The target is dynein light chain from Spirotrichea, possibly a single domain of the protein: MSSSDEEVKEIPLPKNRIRFSDMPKHFQDKAIRLIESASQKHKLDKDLATDIKLTLDKDPILADECGGWHVIVGKSFASAITYQTKAVLFFDLLEGTNKTFLIFKTQ

The starting binder is a nanobody (VHH), numbered sequentially along its chain: QVQLQESGGGLVQSGGSLRLSCAASRNISRFYLMGWYRQAPGNQRELVASILSSGSIDYVDSVKGRFTISRDIAENTVYLQMNSLNPEDTAVYYCKGFLRKGDGYEGYWGKGTQVTVSS

Co-folded model of the target and the binder:
Amino acid sequence: MSSSDEEVKEIPLPKNRIRFSDMPKHFQDKAIRLIESASQKHKLDKDLATDIKLTLDKDPILADECGGWHVIVGKSFASAITYQTKAVLFFDLLEGTNKTFLIFKTQ
Amino acid sequence: QVQLQESGGGLVQSGGSLRLSCAASRNISRFYLMGWYRQAPGNQRELVASILSSGSIDYVDSVKGRFTISRDIAENTVYLQMNSLNPEDTAVYYCKGFLRKGDGYEGYWGKGTQVTVSS
């Protein structure tokens, strides 16, 4: 057991605006933190969307609740989707480039 | 090996109360998230309440004000106090915990405890 005394620390929630979400708050907040972290690493929306999807699909907390994730990133888009309940988050990240994200799961 | 064991389920009349317990075989402070889930027949299993290792607590809207999640670190136990129960709360209740493992977390489920609320 490495680092047996390591504490789990909660990263501050970045500034955001929820447009729509049916995700439980602890899962919603974790997703937002992961998305903000990925946003610091990528300039192209294509690469950002890919990294977010891979990160969400590997996160035991978020993947275990919700099957496979789909990710849309941009500044202006519309969607019409069918999604798994308790597994949709549509929000603006109000830090950095102020992008909009839609994540959702399908079975 | 991590084991989670629920107890405290049973039959109760509408308006009544039950307290569920989830005993863990490992120090519960090492779980990033512990939560109570429930599954009614024919429905998907859904989160009811969760507590982070930081102590942050959250509830789904349908149970806010009626259910309280808490923990006793010394007894390695997480509780769900359920008040003002109604028949729609009838379900098998499961405890789940996400234990830190390597760079991530591994999820562990309990076996479930039946809660039945009669009208």

All structures and binding outcomes described here come from computational prediction, and none has been measured.

The first variant has tyrosine in place of Ser50, in CDR2, and ranks worse than the starting design. Ser50 hydrogen-bonds to His26 of the target, whereas the tyrosine variant cannot be placed reliably. An aromatic ring probably crowds a site suited to a short hydroxyl side chain. The starting design remains the baseline.

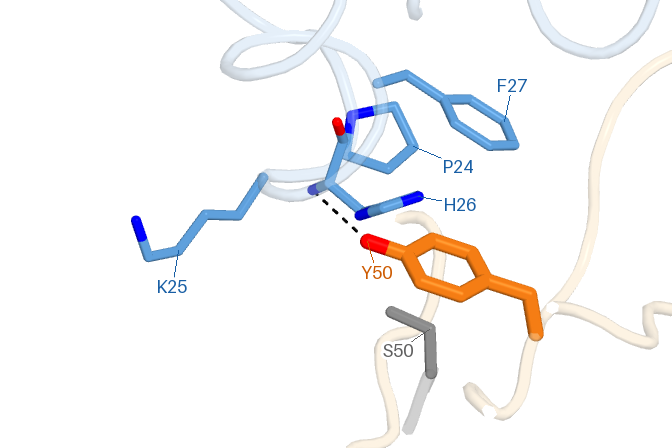
Tyrosine in place of Ser50 near target Pro24, Lys25, His26 and Phe27, with the old side chain gray, the new one orange and target residues blue. The close-ups each come from a single predicted structure, whose polar contacts are dashed; the text follows the consensus of the predictions, so the two can differ.

Lysine in place of Ser53, also in CDR2, is predicted to be deleterious. The serine only grazes target Val8, and with lysine the binding geometry becomes uncertain. Although neighboring Glu6 and Glu7 on the target might seem to invite a positive charge, no such benefit emerges, and Ser53 stays.

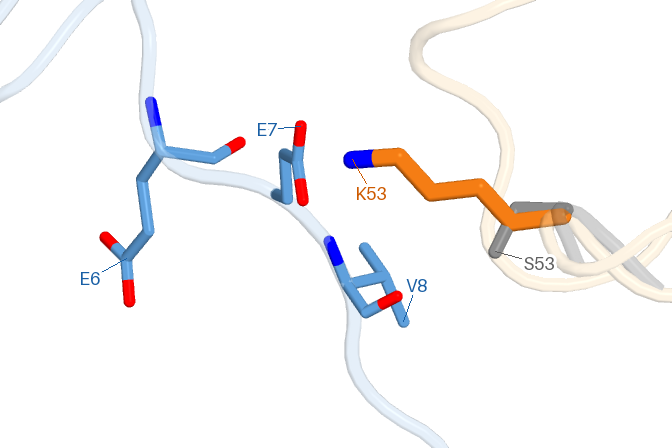
Lysine in place of Ser53, overlaid on the earlier design's pose, with target Glu6, Glu7 and Val8.

With glutamate in place of Asp58 in CDR2, predicted affinity decreases. Aspartate hydrogen-bonds to the backbone of target Lys25 and rests against Lys25 and His26; the variant yields no dependable arrangement. Since the charge is unchanged, the extra methylene presumably misplaces the carboxylate. Asp58 is retained.

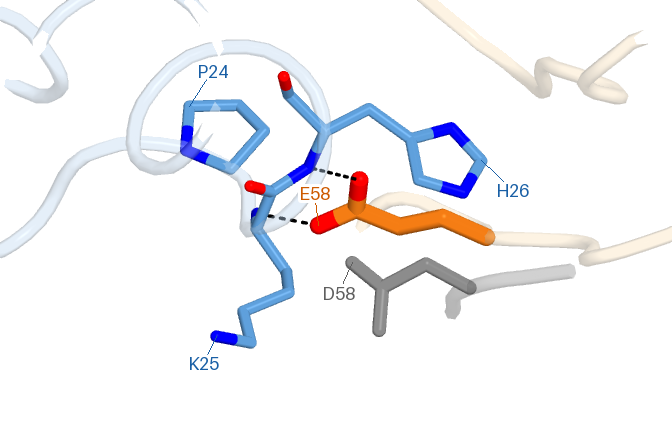
Glutamate in place of Asp58, with target Pro24, Lys25 and His26.

Threonine in place of Lys96, in CDR3, gives a predicted loss and is discarded. The lysine makes only marginal contact with target Asp64, yet without it the complex is poorly defined. A long, positive side chain may matter as a complement to the acidic target loop containing Asp64 and Glu65.

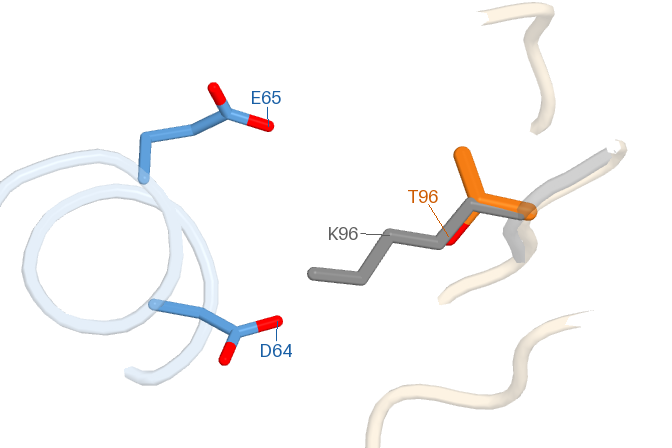
Threonine in place of Lys96, overlaid on the earlier design's pose, with target Asp64 and Glu65.

Tyrosine in place of Phe98, in CDR3, is predicted to boost binding. Phenylalanine lies against target Pro60 and Ile61; tyrosine keeps the Ile61 contact and adds a hydrogen bond to target Asp64. The hydroxyl appears to suit a position where hydrophobic surface borders an acidic loop. This variant becomes the baseline.

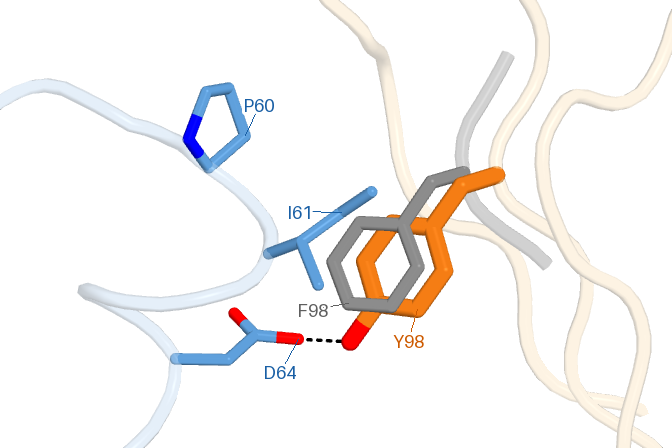
Tyrosine in place of Phe98, with target Pro60, Ile61 and Asp64.

A variant with threonine in place of Gly104, in CDR3, ranks better and is carried forward. Glycine has no persistent contact with the target, while threonine brushes its Pro60. So light a contact may not be the whole explanation, and a β-branched residue could also restrict the flexibility of the loop.

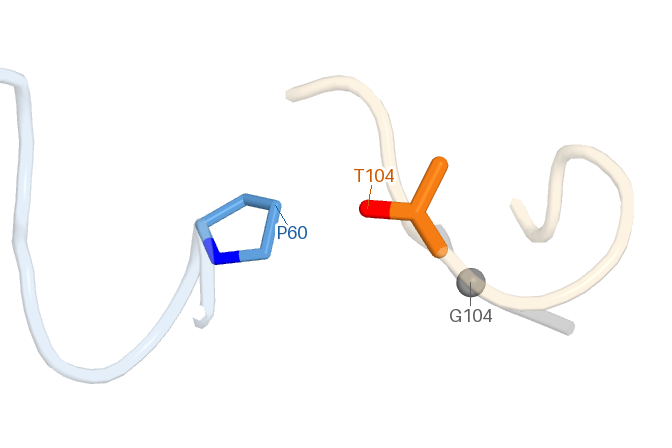
Threonine in place of Gly104, with target Pro60.

Combining lysine in place of Tyr32 (CDR1) with phenylalanine in place of Tyr98 produces a large predicted loss. In the baseline, Tyr32 sits against target Lys30 and Ile61, and Tyr98 against Ile61. The variant has no well-defined binding mode. Lys32 removes a ring and could repel target Lys30, while Phe98 undoes an earlier gain, so the effects cannot be separated. Both tyrosines are kept.

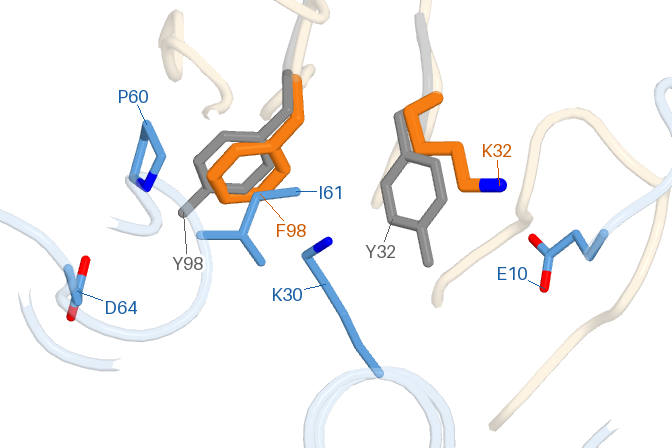
Lysine in place of Tyr32 and phenylalanine in place of Tyr98, overlaid on the earlier design's pose, with target Glu10, Lys30, Pro60, Ile61 and Asp64.

Valine in place of Ile28 (CDR1), together with threonine in place of Ile57 (CDR2), is predicted to be neutral. Neither residue at position 28 engages the target steadily, and both at position 57 just reach its His26, consistent with peripheral roles. The hydrogen bond from Tyr98 to target Asp64, not steady in the current baseline, reappears without improving the ranking. Neither substitution is adopted.

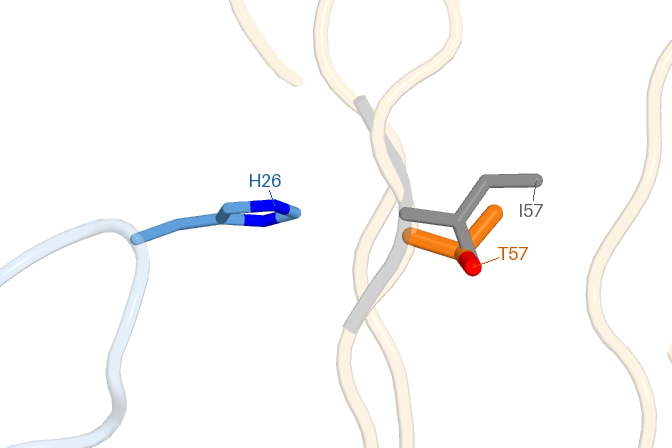
Threonine in place of Ile57, with target His26.

Leucine in place of Ser29, in CDR1, leaves predicted affinity essentially unchanged. Neither side chain holds a contact with the target, so the added hydrophobic surface apparently finds no partner here. The baseline is unaltered.

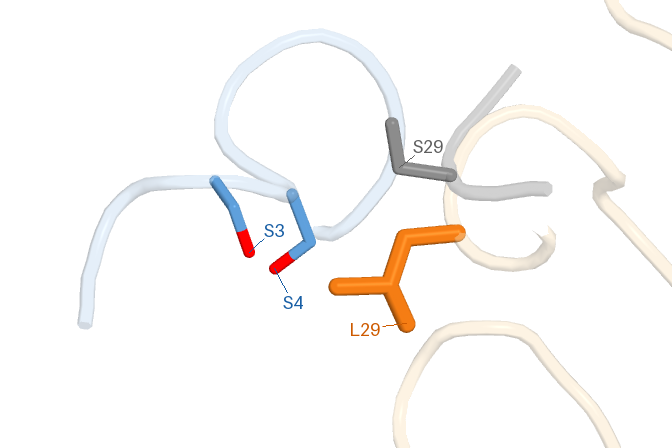
Leucine in place of Ser29, with target Ser3 and Ser4.

Asparagine in place of Leu33, in CDR1, is predicted to diminish binding sharply. Leucine rests on the ring of target Phe27, and the asparagine variant cannot be positioned with confidence. The two side chains are of broadly similar size, which suggests that this site requires nonpolar character. Leu33 stays.

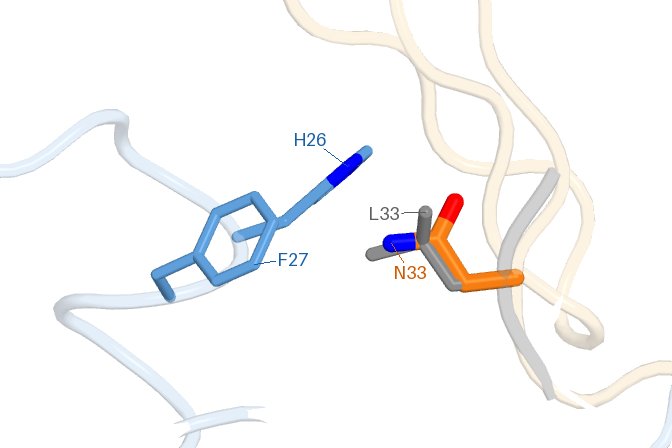
Asparagine in place of Leu33, overlaid on the earlier design's pose, with target His26 and Phe27.

Pairing leucine in place of Ser29 with glutamate in place of Leu99 (CDR3) gives a predicted gain. Leu29 now lies against target Glu6, a contact that serine lacks, while position 99 has no steady target contact before or after. Because Leu29 alone is neutral, Glu99 seems to be needed, perhaps through an indirect effect on loop conformation, but it is not tested alone and the contacts do not reveal its role. Both substitutions enter the baseline.

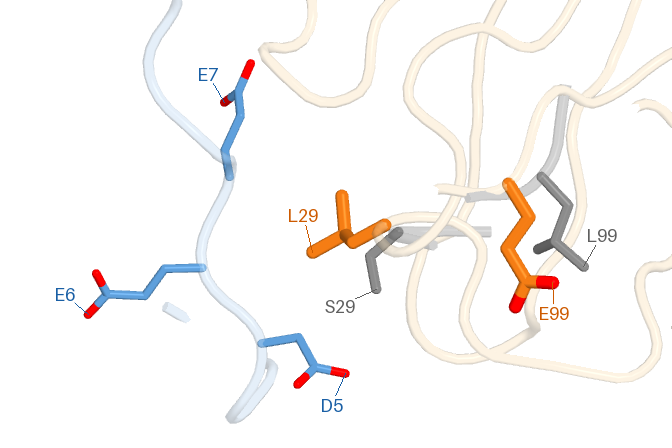
Leucine in place of Ser29 and glutamate in place of Leu99, with target Asp5, Glu6 and Glu7.

With phenylalanine in place of Ser53, the design ranks about level with the baseline. Serine skims target Glu7 and Val8, whereas the ring makes fuller contact with Val8 and Lys9. Bulk is evidently tolerated, so the earlier loss with lysine is unlikely to reflect size alone. The added contact brings no predicted benefit, and serine is retained.

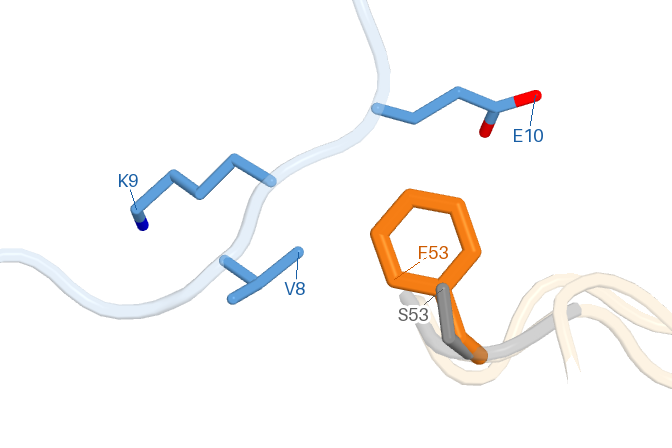
Phenylalanine in place of Ser53, with target Val8, Lys9 and Glu10.

Tyrosine in place of Leu29 ranks far worse. The leucine's packing against target Glu6 is exchanged for a hydrogen bond to that residue's backbone. A bond to a probably mobile, solvent-exposed segment may be worth little, and the larger ring may fit less well, although the contacts do not account for the size of the loss. Leu29 is kept.

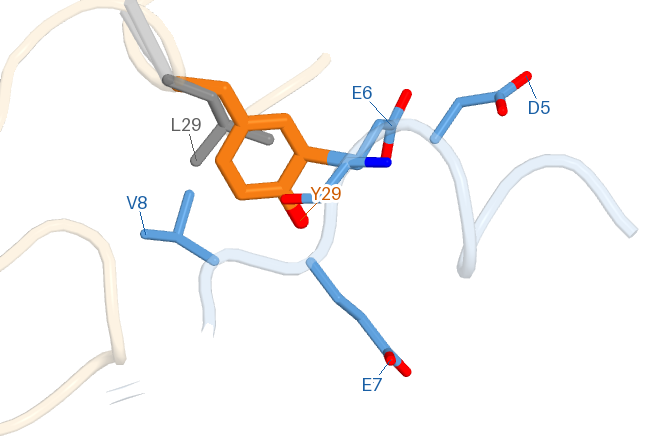
Tyrosine in place of Leu29, with target Asp5, Glu6, Glu7 and Val8.

Threonine in place of Ile57, combined with glycine in place of Thr104, is predicted to be strongly deleterious and is set aside. Position 57 keeps its faint contact with target His26, while position 104 loses its touch on target Pro60. Earlier variants point to the glycine as the likelier cause, since Thr104 is beneficial alone and Thr57 is tolerated alongside Val28, but this variant isolates neither.

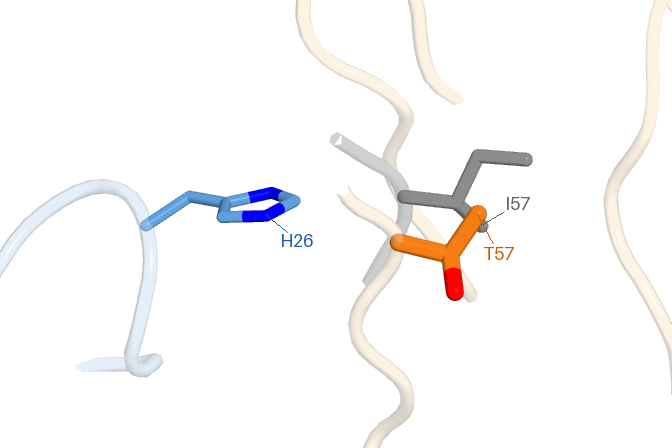
Threonine in place of Ile57, with target His26.

Predicted affinity decreases markedly with leucine in place of Gly55, in CDR2. The glycine has no lasting contact with the target, yet the variant lacks a reliable binding geometry. Lost contacts at this position therefore offer no explanation; the turn may need a backbone conformation that favors glycine, or have no room for a side chain. Gly55 remains.

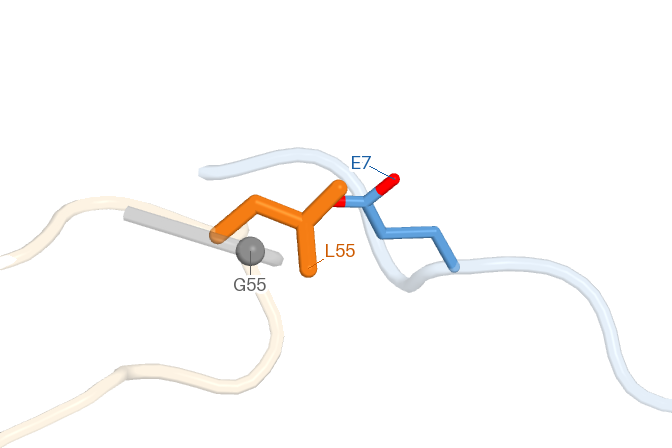
Leucine in place of Gly55, overlaid on the earlier design's pose, with target Glu7.

On its own, valine in place of Ile28 is predicted to be neutral. The position again stays clear of the target, so removing one carbon probably matters little. A salt bridge appears between binder Lys96 and target Asp64 without a change in ranking, and the baseline keeps isoleucine.

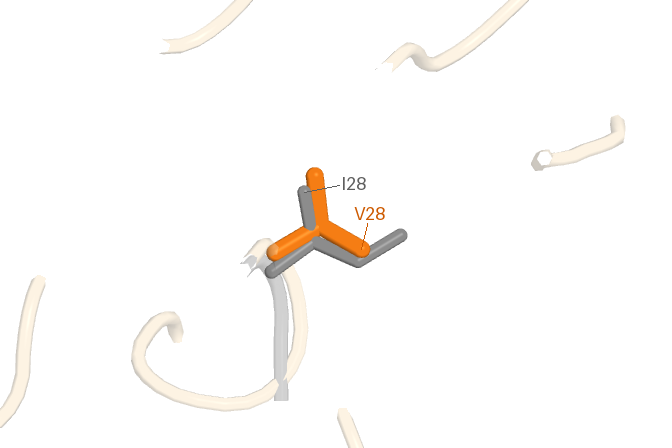
Valine in place of Ile28, with no target residue close enough to be drawn.

Glutamate in place of Asp58, applied to the current baseline, gives a large predicted loss. Glutamate lies against target Lys25 and His26 but lacks the aspartate's hydrogen bond to the Lys25 backbone. Target Asp64 gains a salt bridge with Lys96 and a hydrogen bond with Tyr98, and these do not compensate. A loss in both backgrounds supports the inference that side-chain length is critical here, and Asp58 is retained.

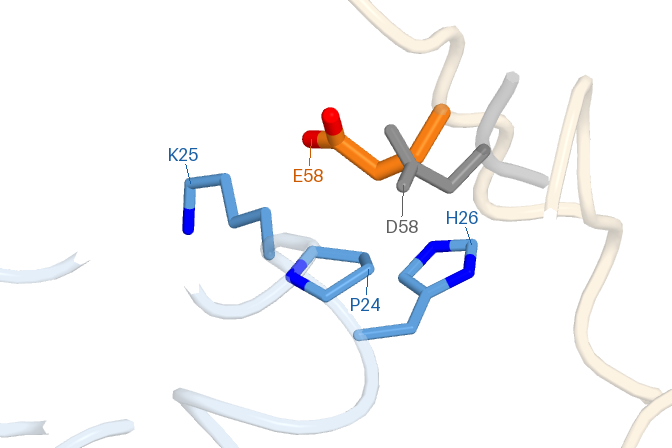
Glutamate in place of Asp58, with target Pro24, Lys25 and His26.

The best design overall carries Leu29, Tyr98, Glu99 and Thr104. It ranks far better than the starting design, and its interface is predicted with moderate confidence.

Its sequence is: QVQLQESGGGLVQSGGSLRLSCAASRNILRFYLMGWYRQAPGNQRELVASILSSGSIDYVDSVKGRFTISRDIAENTVYLQMNSLNPEDTAVYYCKGYERKGDTYEGYWGKGTQVTVSS

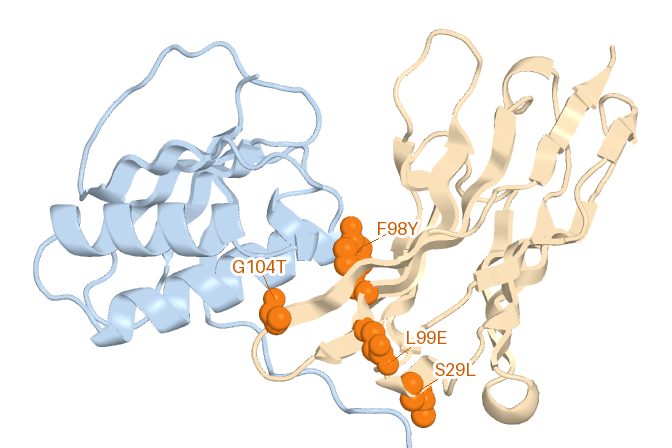
The whole final complex, with the target pale blue, the binder pale orange and side chains that differ from the start as orange spheres.

Around target Lys25 and His26, the predictions favor short polar side chains in CDR2. Ser50 and Ser56 hydrogen-bond to His26, and Asp58 to the Lys25 backbone, with Leu52 lying against target His26 and Glu10. The adjacent target Phe27 takes nonpolar partners, Leu33 and framework Leu47, the latter also covering target Pro24. Of these binder positions, 47, 52 and 56 are not varied, so their roles rest on modelled contacts alone.

On the target patch formed by Lys30, Pro60 and Ile61, the models place aromatic rings from Tyr32, Tyr98 and Tyr105, and prefer tyrosine to phenylalanine at position 98 and threonine to glycine at 104. They also favor the long, positive Lys96, which forms a salt bridge with target Glu65 in the best design. Near target Glu6, Leu29 is favored when accompanied by Glu99.

The predictions disfavor a bulky ring at binder position 29 or 50, lysine at 53, leucine in place of Gly55, a longer acid at 58, a polar amide at 33, threonine at 96, and Lys32 combined with Phe98. Additional contacts at the periphery, or to target Asp64, do not by themselves ensure a predicted gain.